# Nanobody contacts on a Vibrio alginolyticus S1 domain protein

A loop histidine, with a phenylalanine beside it, marks the site that this nanobody addresses on an S1 RNA-binding domain-containing protein from Vibrio alginolyticus. All structures and binding outcomes here are computational predictions, not measurements.

Target sequence: LKCHYMKPFIGQHFIGTASGFTHFGAFVELEENRIEGLIPLSSFQNGEFEFDAVKQKISSQSTTFTLGTKVHVLVKNVDSKQRKIMFNLKDAEHTVG

Starting nanobody: QVKLEESGGGLVQAGGSLRLSCAASGSTSIIGSIGWFRQAPGKEREFVADILTSDDKTYYADSVKGRFTIYRDNYKNTVYLQMNSLKPEDTAVYYCNAKPLYSKNGYWGQGTQVTVSS

Residues are numbered sequentially along each chain, not by an antibody scheme. The target's H23 meets the nanobody's F47 (framework) and D50, L52 and Y59 (CDR2), while the target's F24 meets S33 (CDR1), L52, K99 and L101. CDR3 also reaches the target's strands, from S19 to K84. Every change is made in the nanobody, and each design is compared with the reference, the best design so far, initially the starting sequence.

## Around H23 and F24

I30L/D50R/Y59V is predicted to bind far more weakly. In the reference, D50 hydrogen-bonds to the target's H23, Y59 lies against the same ring, and I30 in CDR1 grazes the target's Q82. The design has no reliable binding pose. Trading a short acid for a long, positive arginine could disrupt the histidine contact, but the changes cannot be separated.

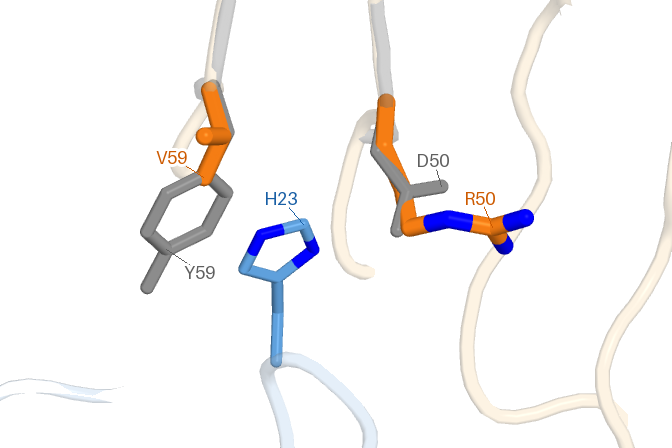
D50R and Y59V near H23, overlaid on the reference pose, with old side chains gray, new ones orange and target residues blue. Here and below, any dashes link polar atoms that lie close in one sampled model; the text counts only contacts that most of the models share.

L52Y ranks far lower. The leucine fits against both H23 and F24 of the target, and with tyrosine the model cannot place the nanobody confidently. A rigid ring may be too large for that space.

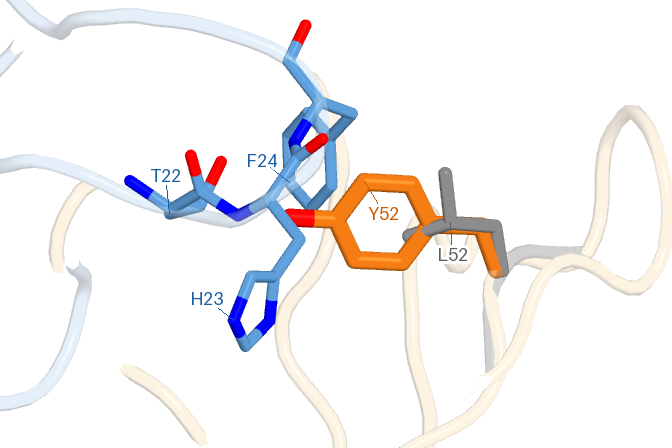
L52Y, overlaid on the reference pose, beside the target's T22, H23 and F24.

K99Y, in CDR3, is expected to reduce affinity sharply. The lysine rests on the target's T22 and F24, and no dependable pose remains after the change. The broad tyrosine ring may not fit where an aliphatic chain does.

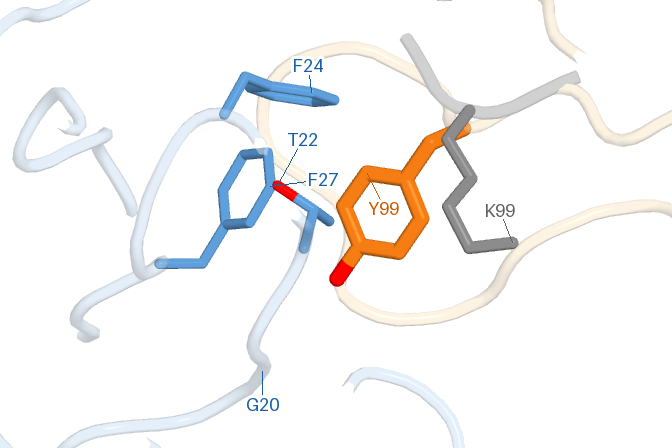
K99Y with the target's G20, T22, F24 and F27.

I30L/G32I/Y59H ranks much worse. G32 in CDR1 only brushes the target's F24, I30 is marginal at Q82, and Y59 contacts H23. The new binding mode is uncertain. Isoleucine could crowd the loop at position 32, although either accompanying change may contribute.

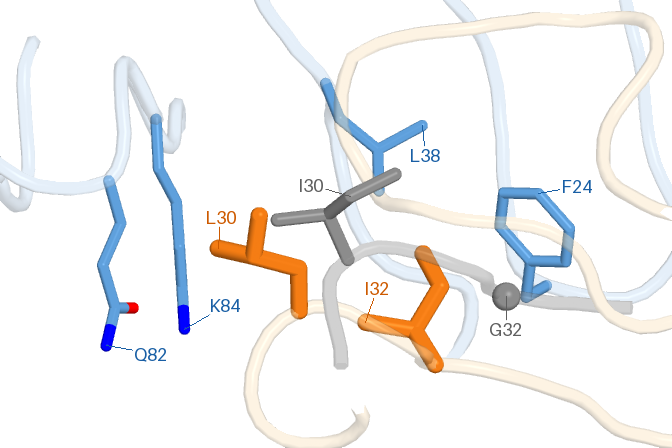
G32I and I30L with the target's F24, L38, Q82 and K84.

D50Y is predicted to weaken binding greatly. It removes the carboxylate that hydrogen-bonds to the target's H23 and leaves no well-defined pose. Like the earlier arginine, tyrosine is larger and not acidic, so lost pairing and crowding are both plausible causes.

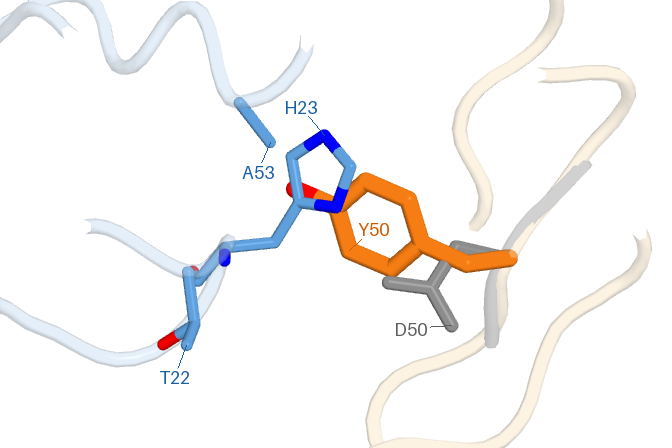
D50Y, overlaid on the reference pose, near the target's T22, H23 and A53.

## CDR3 and the flanks of F24

Y59R/Y102L/K104T ranks far below the reference. Besides the Y59 contact with H23, it alters two CDR3 contacts: Y102 on the target's R83, and K104 across S19, G20, F27 and E36. With several parts of the interface changed and no trustworthy pose, the loss cannot be assigned to one residue.

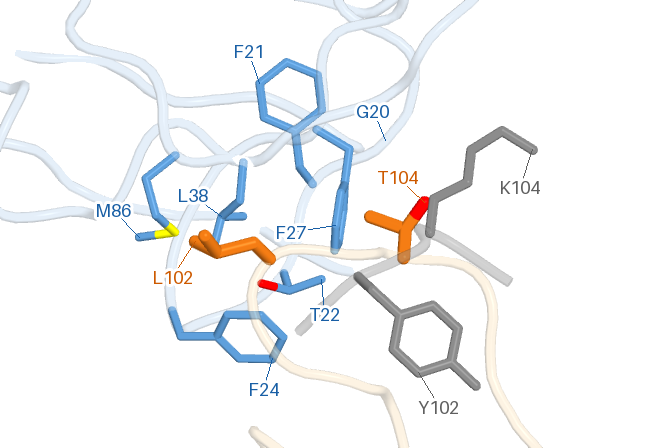
Y102L and K104T, overlaid on the reference pose, with target residues including G20, F24, F27 and L38.

For S33V, the model predicts much weaker binding. The serine sits against the target's F24, and the valine design is not docked with any certainty. Although valine could in principle suit an aromatic neighbor, the position seems to need a smaller or more polar residue.

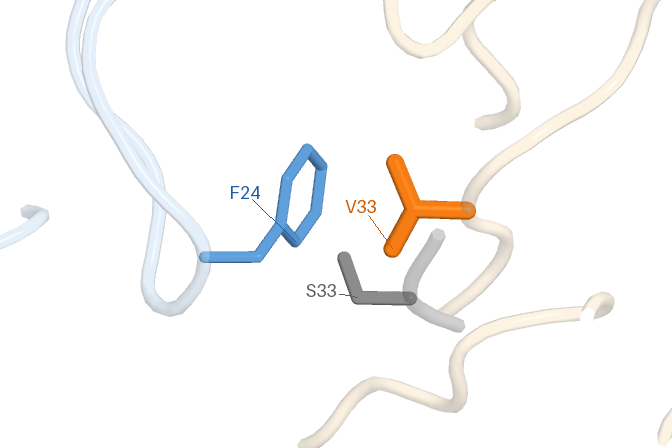
S33V beside the target's F24.

L52F also ranks far lower. The leucine's fit against the target's H23 and F24 again gives way to an unresolved pose. Phenylalanine lacks the hydroxyl of tyrosine, so the shared result points to the ring's size or shape.

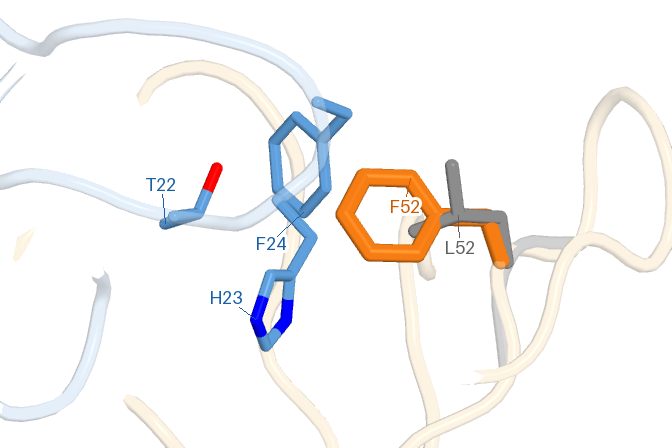
L52F, overlaid on the reference pose, with the target's T22, H23 and F24.

K99I ranks about the same as the reference and is not carried forward. Isoleucine keeps the lysine's contacts with the target's T22 and F24. The positive charge therefore appears dispensable: an aliphatic surface seems sufficient here, whereas the tyrosine ring is poorly tolerated.

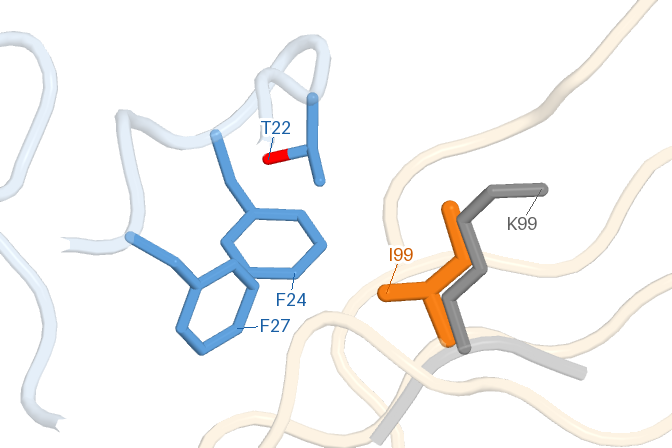
K99I with the target's T22, F24 and F27.

G32F/L52F/Y102K is expected to reduce affinity greatly. It adds rings at two positions bordering the target's F24 and replaces the tyrosine on R83 with a like-charged lysine. No credible pose emerges. Because L52F alone incurs a large penalty, this design says little about the other changes.

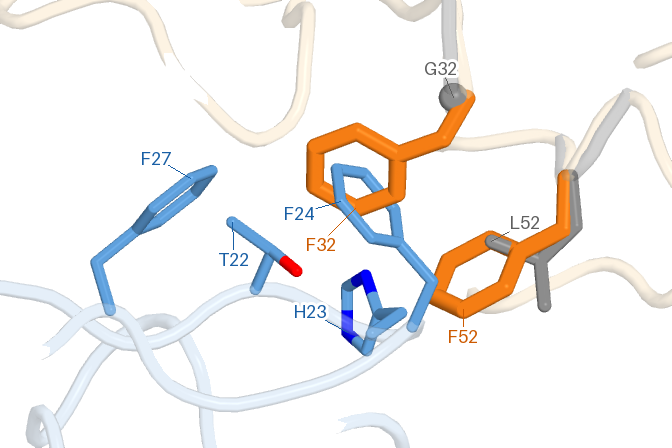
G32F and L52F, overlaid on the reference pose, near the target's T22, H23, F24 and F27.

## The surface spanning F24 and K84

L101M is predicted to bind more tightly and becomes the reference. Methionine touches the same target residues as leucine, F24 and K84, so the contacts alone do not explain the gain. Its unbranched, flexible chain may settle between them more easily.

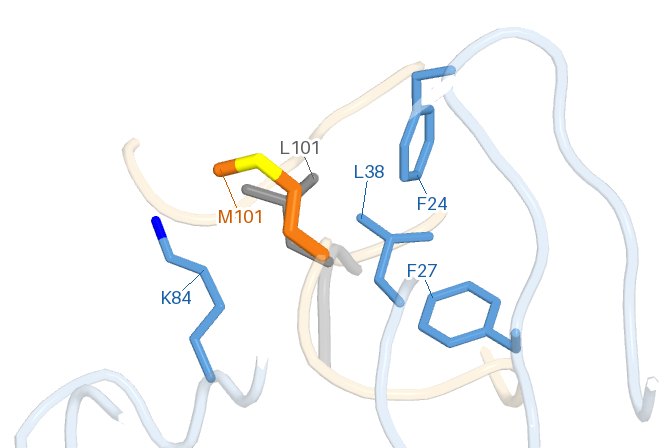
L101M with the target's F24, F27, L38 and K84.

G32D ranks far worse than this new reference. The glycine's slight contact with the target's F24 is replaced by an uncertain pose. This change isolates position 32 and, consistent with the isoleucine and phenylalanine designs, suggests little room for a side chain or a backbone shape that needs glycine.

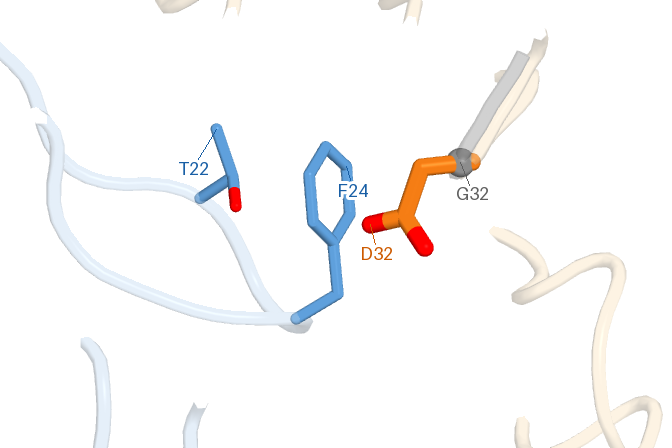
G32D, overlaid on the reference pose, near the target's T22 and F24.

M101E/Y102N/K104Q is expected to enhance affinity, and all three changes are carried forward. E101 still lies against the target's F24 and turns the packing contact with K84 into a salt bridge. Glutamate plausibly suits this boundary because its methylenes can meet the ring while its carboxylate reaches the lysine.

N102 gives up the tyrosine's contact with R83, instead hydrogen-bonding to the target's Q82 backbone and resting on K84. In the reference, K104 forms a salt bridge with the target's E36. Q104 replaces this with a neutral hydrogen bond, while retaining its own backbone hydrogen bond to E36 and the packing on S19 and F27. The gain belongs to the combination.

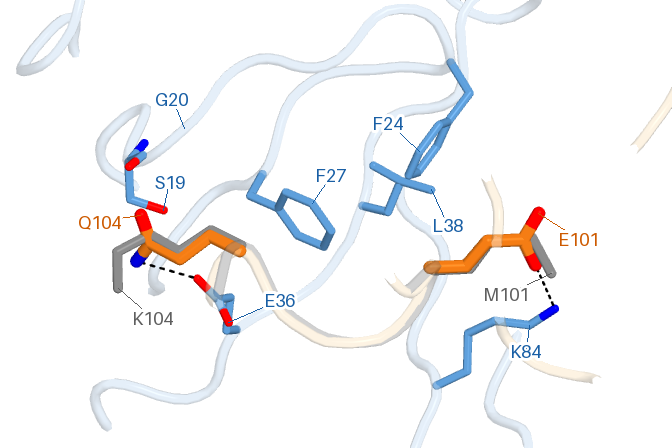
K104Q and M101E with target residues including S19, F24, F27, E36 and K84.

S33F is predicted to weaken binding severely. A large ring replaces the serine next to the target's F24, and the model finds no convincing pose. Together with S33V, this argues against hydrophobic bulk at position 33.

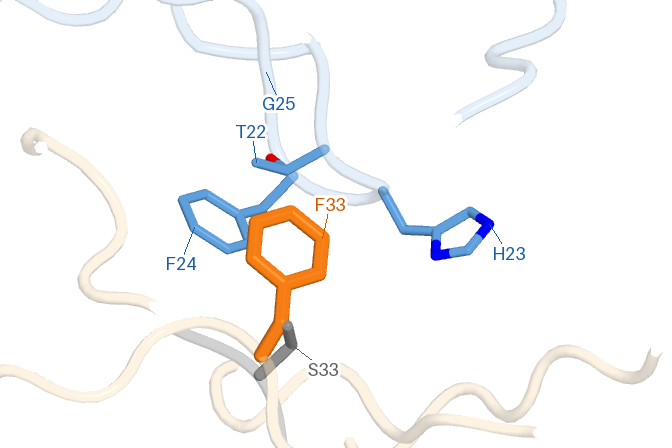
S33F, overlaid on the reference pose, with the target's T22, H23, F24 and G25.

## CDR3 at Q82 and the strands

N102Y, which restores the starting residue, ranks much lower. Tyrosine still touches the target's K84 but loses the hydrogen bond to the Q82 backbone. The nanobody's Q104 also loses its backbone hydrogen bond to E36, suggesting that position 102 helps set the course of CDR3. Asparagine is thus strongly preferred alongside E101 and Q104, even though earlier references accommodate tyrosine.

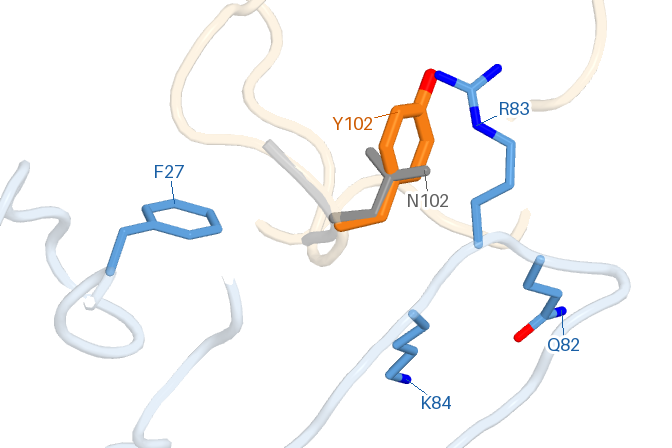
N102Y with the target's F27, Q82, R83 and K84.

Q104N is predicted to strengthen binding and is kept. Asparagine, one methylene shorter, gives up the side-chain hydrogen bond to the target's E36 and forms one to the S19 backbone. The contact with F27 and the backbone hydrogen bond to E36 remain. The shorter amide probably matches the nearby strand with less flexibility to lose on binding.

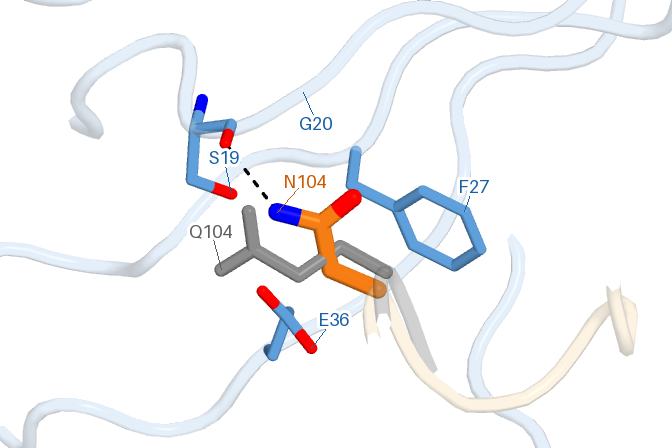
Q104N with the target's S19, G20, F27 and E36.

## The assembled interface

The best design overall carries L101E/Y102N/K104N, all in CDR3. It ranks far higher than the starting nanobody, and its predicted interface is moderately confident. The original contacts around H23 persist, E101 also reaches the target's L38, and the unchanged I30 now rests against Q82.

Final nanobody: QVKLEESGGGLVQAGGSLRLSCAASGSTSIIGSIGWFRQAPGKEREFVADILTSDDKTYYADSVKGRFTIYRDNYKNTVYLQMNSLKPEDTAVYYCNAKPENSNNGYWGQGTQVTVSS

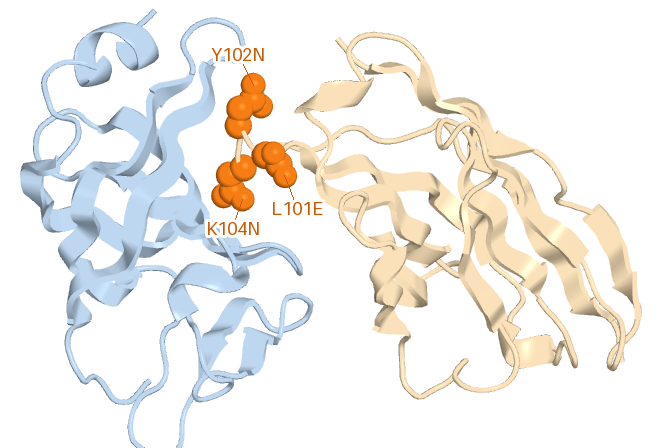
The final complex, with the target pale blue, the nanobody pale orange and side chains that differ from the start as orange spheres.

## What the target asks of a binder

Around the target's H23 and F24, the predictions favor the starting arrangement: a short acid at nanobody position 50, leucine at 52, serine at 33 and glycine at 32. Position 99 accepts lysine or isoleucine against T22 and F24. F47 and Y59 complete the histidine contact, but F47 is untested and Y59 changes only in combinations. The predictions disfavor aromatic rings at 33, 50, 52 and 99, and even valine at 33 or aspartate at 32.

Along the target's strands, they favor polar side chains of suitable reach. Position 101 takes a flexible chain between F24 and K84, with glutamate supported as part of a combination. Asparagine at 102 engages the Q82 backbone, and tyrosine is best avoided there in the remodeled loop. Asparagine at 104 engages the S19 backbone while keeping its main-chain hydrogen bond to E36, with no apparent need for a positive charge opposite that glutamate.